Substitutions in a nanobody against RuvC

The target is the crossover junction endodeoxyribonuclease RuvC from unclassified Elusimicrobiota, possibly one domain of it.

Target sequence: MIVLGIDPGLARCGWAVIEQNARKDNKIIDFGCIETKATTELPQRLTALYSTLEEIINKYKPHVVSLEKQYLFMNNKSVLATSQARGVIVLVAARNNLPIREYNPKLVKMSVTGYGAADKQQIQRMVKILLKLKEIPTPDDIADAMAVGLCHLNSASLNLKL

Starting nanobody, numbered sequentially along the chain: QVQLQESGGGLVQAGGSLRLSCAASGRTSGIKSTGWFRQAPGKEREFVAAIIHMIDSTKYVDSVKGRFTISRDNSKNTVYLEMNSLKPEDTAVYYCGAGIPHGIHGVDPNDYDYWGQGTQVTVSS

Here is the predicted structure of the unmutated complex.
């Protein structure tokens, strides 16, 4: 089972490709953070996001895309930008016949740390341990993508449903 | 801002060995990967080897597999290319490139964000 975990964002979009073997061991295959500048026109920013995600999908052939659920609050630019990035992610997954699974933030934290109120540093330390990383990923968006990818793999192993 | 400096090039007889170094300085904590590339006169820059720092995952062009080894010294921010059983066709200027985690760092030089000045490797027959 290969999962593509994604932390959506327009300026920074974290991604991680994680493989689970038949013994339920998780191995990080590749990871990154797609960055676009606010000075770049919106169509070019969205195109860069789409093209990079499609390249990742084509190279690693994931079986599923894993996202953290987005909760809508008062309308502001941060929420709009994240929603635009999520739209691109949904589109690239659909174009490649990939299912999307979404997980609430507490479930992501619980699945990685055993603690639903875990802070950012606790999640980062556990991601490092669970994926046998030499160092904590930089920027933080990468660790967040790894966490949501692990959440899917842990949930699939227990047959948890959304 | 990342600065890269290659060293260890030179003239060597066919069948000989060299070790190239790529020392990184500046904001090195954001580097995901280092790649070695080479360019012979009149040719395009060719991928040789790459390493993803965090997981020590390595990749080689087929023509150097078994002869070249890429490695990283975690404490020195330095990546090495150990070149053994050198052939005249390995003659080129060797460049190291460093990539931040924008995307996949493959065989394309455009995947890499920072470059060194290069070091000459010449293999005589």

All structures and outcomes here are computed predictions, and none has been tested by experiment.

The first design makes Asn110→Ser in the binder's CDR3, where the asparagine has no steady contact with the target. The variant's predicted binding parallels that of the parent, the best design so far. Serine makes no steady contact either, though binder Ile104 loses touch with target Tyr60. The starting sequence remains the parent.

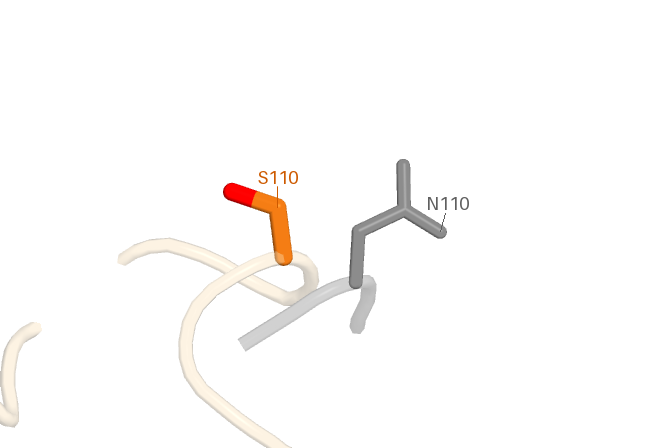
Asn110→Ser, with no target residue near enough to draw; close-ups show the old side chain in gray, the new one in orange and target residues in blue. Throughout, dashed lines are the polar contacts of just the one model drawn; the text goes by what most predictions agree on, which may be fewer bonds.

Lys32→Tyr changes a CDR1 lysine that forms a salt bridge with target Asp30, lies against target Phe31 and hydrogen-bonds to its backbone. With tyrosine, the binder is expected to bind far less avidly, and it cannot be placed reliably on the target. Tyrosine is bulky and uncharged, so it probably cannot replace the lysine's pairing with the acid. Lys32 stays.

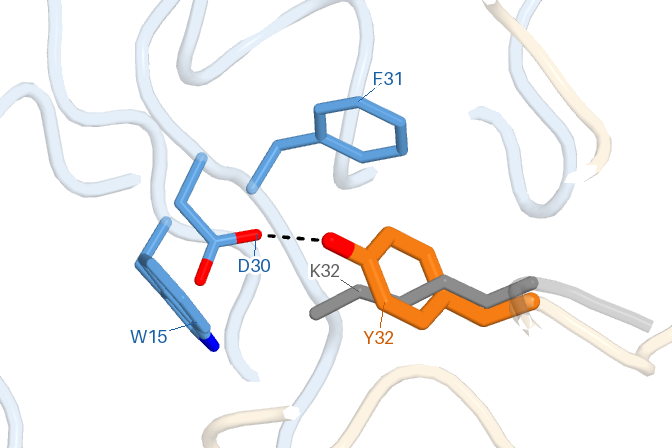
Lys32→Tyr beside target Trp15, Asp30 and Phe31.

Next comes Gly30→Ser/Met54→Leu/Asp56→Gly/Pro101→Glu. Gly30 in CDR1 has no steady contact. In CDR2, Met54 nestles against target Phe31, Leu133, Glu135 and Pro137, and Asp56 pairs with target Lys134. Pro101 in CDR3 rests on target Gly32 and Ile142, with a backbone hydrogen bond to Cys33. When these substitutions are applied, predicted binding weakens greatly. No dependable complex emerges, and this design alone cannot show which change is responsible. None is kept.

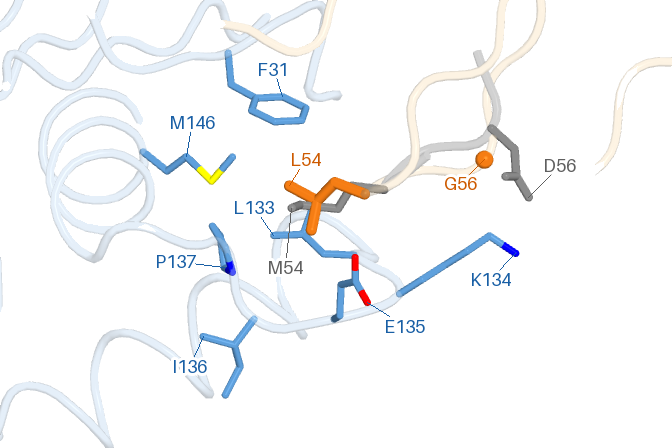
Met54→Leu and Asp56→Gly near target Phe31, Leu133, Lys134, Glu135 and Pro137.

His102→Asn replaces a CDR3 histidine that leans on target Glu35. The mutant looks like an improvement in the prediction. Asparagine only grazes target Cys33, Ile34 and Thr52, so the contacts do not explain the gain, although a smaller polar side chain may fit more easily along this strand. This design becomes the parent.

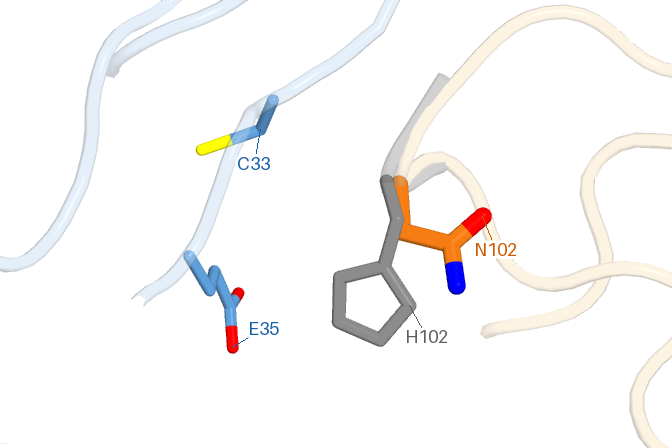
His102→Asn beside target Cys33 and Glu35.

Asp56→Gly, now alone, removes the CDR2 side chain that lies along target Lys134 and forms a salt bridge with it. The variant's computed binding matches the parent's. Glycine hardly reaches the lysine, which suggests that the bridge adds little, as is common when water competes for both charges. The parent keeps Asp56.

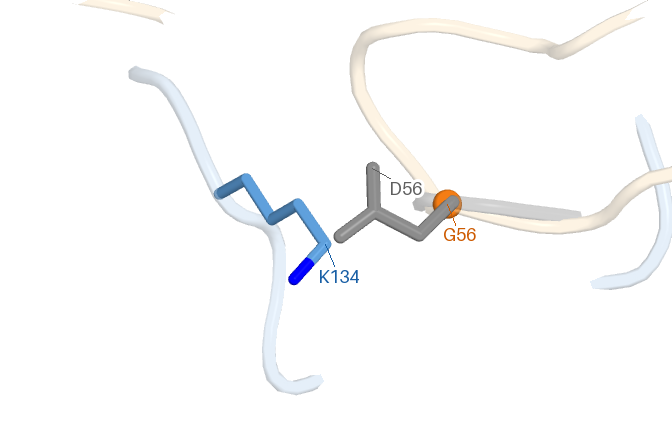
Asp56→Gly beside target Lys134.

His53→Phe/Ile55→Val/Pro101→Lys/Ile104→Leu spans CDR2 and CDR3. His53 skims target Lys134, Ile55 touches target Ile28 and Phe31, and Pro101 meets target Cys33 and Ile142. Ile104 lies against target Glu55, Ile56, Lys59 and Tyr60. With this set, the binder is predicted to bind far less avidly, and its position becomes uncertain. Swapping proline for lysine is the most drastic chemical change, but its effect is not isolated here. The set is dropped.

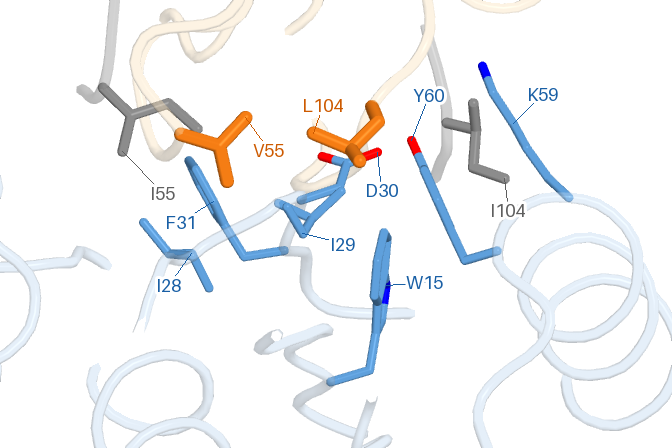
Ile104→Leu and Ile55→Val laid onto the earlier design's pose, near target Trp15, Ile28, Phe31, Lys59 and Tyr60.

Gly30→Arg/Met54→Leu/Ile100→Leu/Ile104→Val touches every CDR. Gly30 and Ile100 lack steady contacts, Met54 sits among target Phe31, Leu133 and Pro137, and Ile104 lies on the target helix around Ile56. When these are applied, modelled binding strengthens.

Arg30 gains a salt bridge with target Glu35. Leu54 keeps the methionine's contacts, including a backbone hydrogen bond to target Lys134, and also touches Glu135. Val104 meets target Trp15, Ile56 and Lys59, while Leu100 has no steady partner. Binder Arg72 loses a salt bridge to target Glu135. The new charge pair and the refitted nonpolar side chains may all help, but none can be credited separately. This is the new parent.

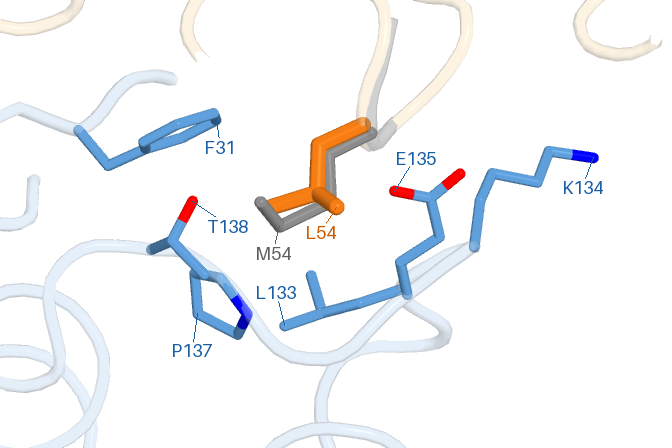
Met54→Leu among target Phe31, Leu133, Lys134, Glu135 and Pro137.

Asn102→Pro alters the CDR3 residue in light contact with target Cys33, Ile34 and Thr52. The mutant looks like a large step backward in the prediction, with no trustworthy binding arrangement. Proline lacks a backbone NH and restricts the chain, so a second one after Pro101 may keep the loop from following the target strand. Asn102 is retained.

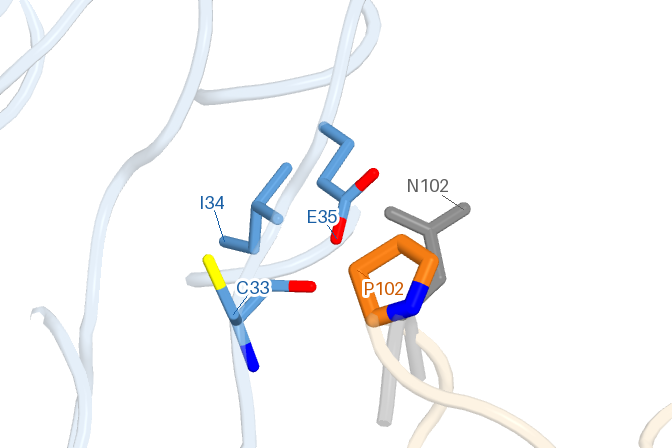
Asn102→Pro beside target Cys33, Ile34 and Glu35.

In Ile52→Met/Leu54→Met/Asn102→Tyr/Val104→Leu, the CDR2 residues Ile52 and Leu54 both touch target Phe31. Asn102 brushes the strand at target Cys33, and Val104 meets target Trp15, Ile56 and Lys59. The variant underperforms the parent in predicted binding.

Met52 adds target Asp30, Met54 keeps the leucine's partners, Tyr102 lies on target Cys33 and Glu35, and Leu104 trades target Lys59 for Glu55. Binder Ile55 and His105 also gain contacts, but the binder's own Lys59 comes close to target Lys59. Repulsion or crowding might contribute, and added contacts evidently do not guarantee a gain. The parent stands.

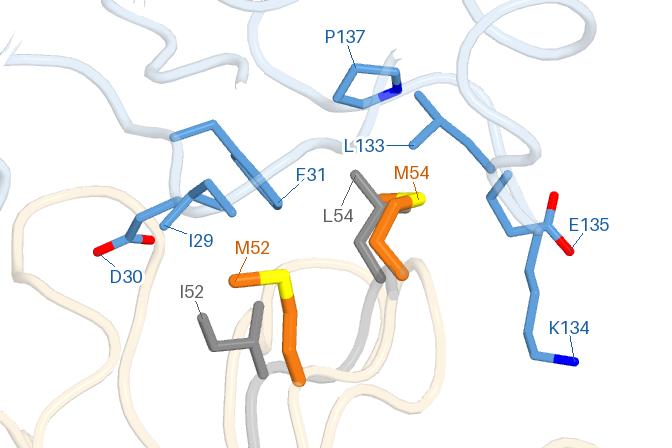
Leu54→Met and Ile52→Met near target Asp30, Phe31, Leu133 and Pro137.

His53→Phe on its own changes a CDR2 residue that only skims target Lys134. With phenylalanine, the binder is expected to bind less avidly. The new ring makes the same faint contact, so the interface offers no clear explanation. The histidine's polarity may suit the loop better, and it stays.

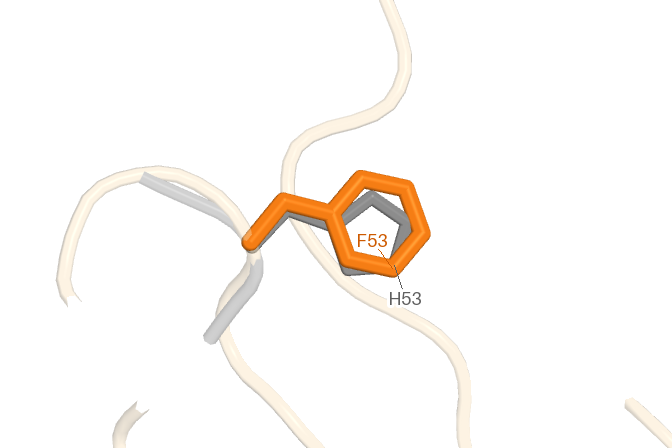
His53→Phe, with no target residue near enough to draw.

Ser29→Ala/Leu54→Phe/Ile55→Leu/Asp56→Glu follows. Ser29 in CDR1 has no steady contact, Leu54 sits between target Phe31 and the Leu133 to Pro137 loop, Ile55 touches target Ile28, and Asp56 pairs with target Lys134. When these are applied, binding is predicted to weaken sharply.

Phe54 exchanges target Leu133 for Ile136, Leu55 spreads onto Phe31 and Leu133, and Glu56 touches Lys134 without a salt bridge. Ala29 gains a backbone hydrogen bond to target Thr138, and binder Arg72 again pairs with target Glu135. The ring at 54 may be too large for its site, though it is not tested alone. Nothing carries forward.

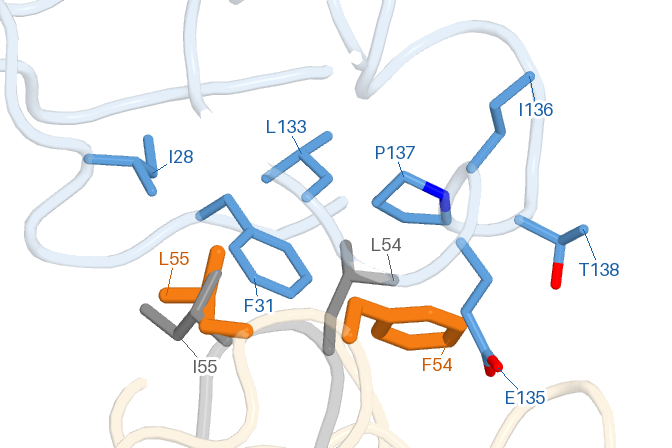
Leu54→Phe and Ile55→Leu near target Ile28, Phe31, Leu133, Ile136 and Pro137.

Gly106→Val adds a side chain in CDR3 where glycine just brushes target Lys59. The mutant looks like a predicted improvement. Valine makes equally little contact, but the surroundings shift. Binder Arg30 now touches target Thr138, Ile55 reaches Phe31, and Pro101 settles on Gly32, while Val104 gives up its packing against target Trp15 and Lys59. A branched residue in place of flexible glycine may steady the loop and so help indirectly. This design becomes the parent.

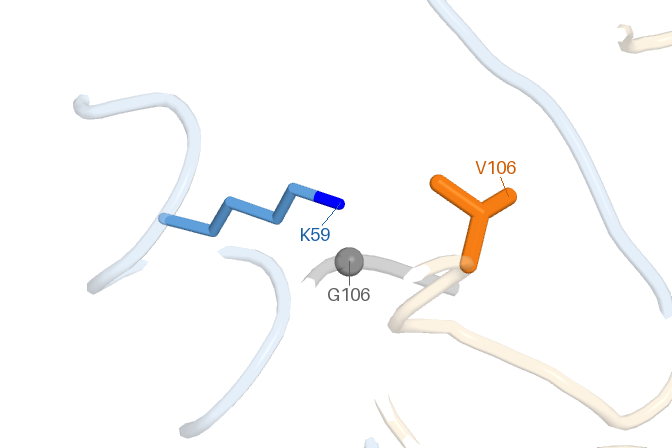
Gly106→Val beside target Lys59.

Asp56→Glu alone lengthens the CDR2 acid that pairs with target Lys134. The variant's modelled binding is on a par with the parent's. Glutamate keeps both the contact and the salt bridge. Since glycine was also tolerated, neither length nor charge seems to matter much here. Asp56 remains.

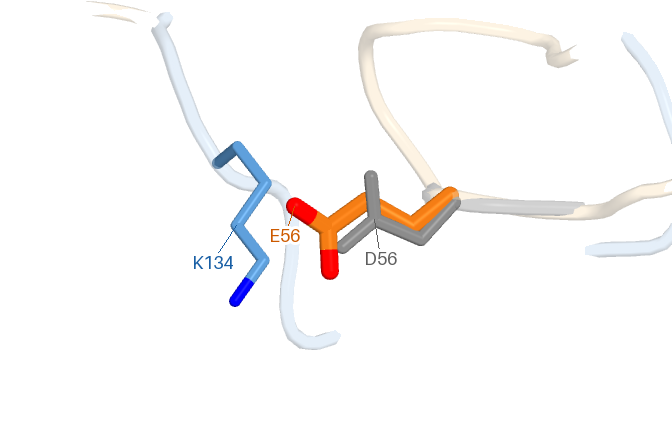
Asp56→Glu beside target Lys134.

Val106→Ile enlarges the CDR3 residue that lightly touches target Lys59. With isoleucine, the binder is expected to bind much as before. The contact stays faint. Both residues branch next to the backbone, which fits the idea that this position works through loop shape. The parent keeps valine.

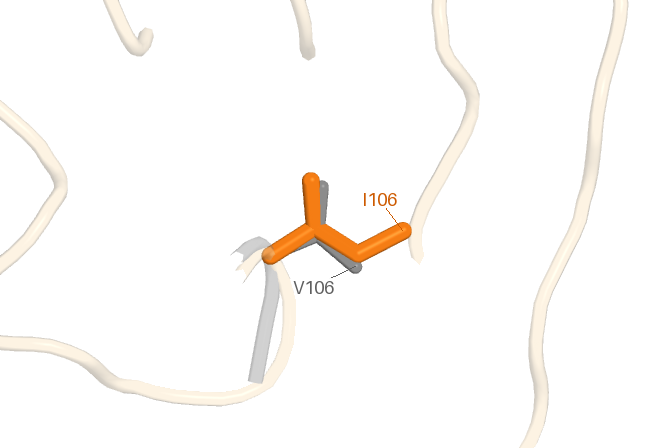
Val106→Ile, with no target residue near enough to draw.

Pro101→Lys replaces the CDR3 proline that now sits against target Gly32, Cys33, Pro139 and Ile142 and shares a backbone hydrogen bond with Cys33. When it is applied, predicted binding weakens greatly, and no reliable placement is found. A long, charged side chain probably suits this nonpolar site poorly, and the loop also loses the ring's rigidity. Pro101 stays.

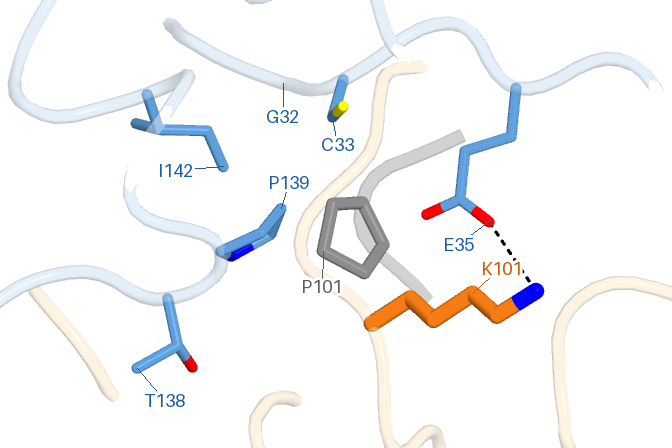
Pro101→Lys among target Gly32, Cys33, Pro139 and Ile142.

Ile55→Val/Asp56→Gly/Pro101→Lys/Val104→Phe alters the CDR2 contacts with target Ile28, Phe31 and Lys134, along with the proline beside target Cys33. Val104 currently touches target Ile56 and has a backbone hydrogen bond to target Lys59. The mutant looks like a major predicted setback, with no credible docking. Pro101→Lys does as much alone, so little can be learned about Val55 or Phe104. The parent is unchanged.

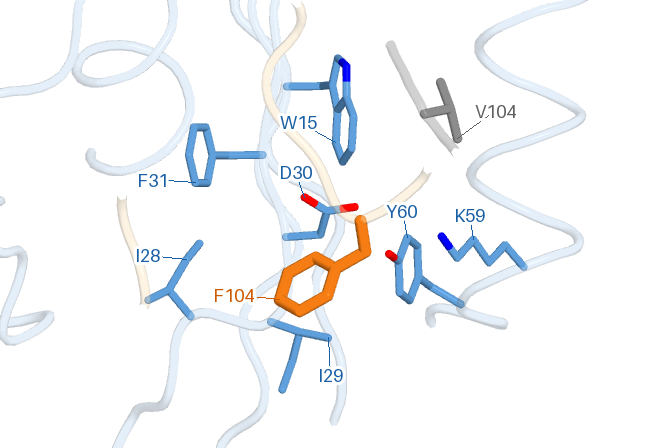
Val104→Phe laid onto the earlier design's pose, near target Trp15, Phe31, Lys59 and Tyr60.

Pro101→Glu puts the opposite charge in place of the proline that rests on target Gly32, Cys33, Pro139 and Ile142. The variant falls far short of the parent in predicted binding, and its position on the target is unresolved. With either charge failing, the likely need is for proline's compact, rigid, nonpolar ring. This substitution could also account for the earlier combination that contained it. It is not kept.

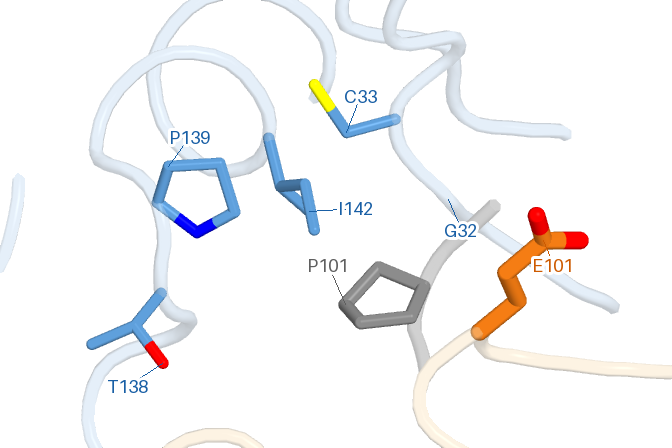
Pro101→Glu among target Gly32, Cys33, Pro139 and Ile142.

The best design overall carries Gly30→Arg/Met54→Leu/Ile100→Leu/His102→Asn/Ile104→Val/Gly106→Val. It is predicted to bind far better than the starting nanobody, with a confidently modelled interface.

Final sequence: QVQLQESGGGLVQAGGSLRLSCAASGRTSRIKSTGWFRQAPGKEREFVAAIIHLIDSTKYVDSVKGRFTISRDNSKNTVYLEMNSLKPEDTAVYYCGAGLPNGVHVVDPNDYDYWGQGTQVTVSS

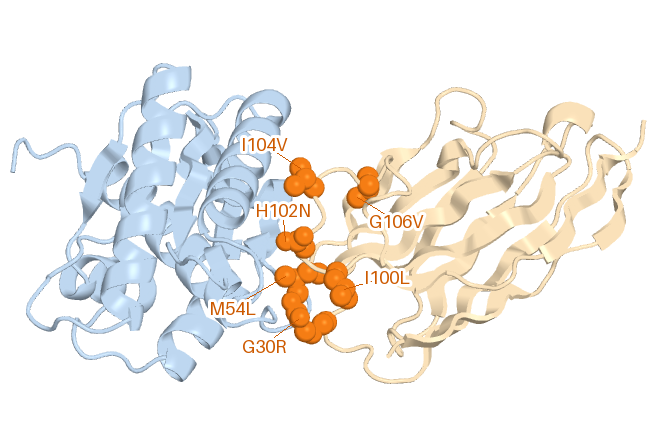
The final complex, with the target in pale blue, the binder in pale orange and side chains that differ from the start as orange spheres.

Against this target, the predictions favor a binder that follows the strand from target Asp30 to Glu35. Binder Lys32 supplies a positive charge for target Asp30, and Pro101 fits against target Gly32, Cys33, Pro139 and Ile142. Small, polar Asn102 hydrogen-bonds to the backbone of target Glu35 in the final model. Arg30 pairs with that residue's side chain, though its benefit is seen only in combination.

Around this core, the predictions favor moderately sized aliphatic side chains. Binder Ile52, Leu54 and Ile55 cover target Phe31, with Leu54 reaching the Leu133 to Pro137 loop. Binder Val104 and His105 meet the helix at target Ile56 and Lys59. Position 106 does best with valine or isoleucine despite little direct contact, while positions 56 and 110 tolerate the changes tried.

The predictions argue most strongly against tyrosine at binder position 32, either charge at 101 and proline at 102, and also against phenylalanine at 53. Aromatic rings at 54, 102 and 104 appear only in poorer combinations, so they are suspect but unproven as causes.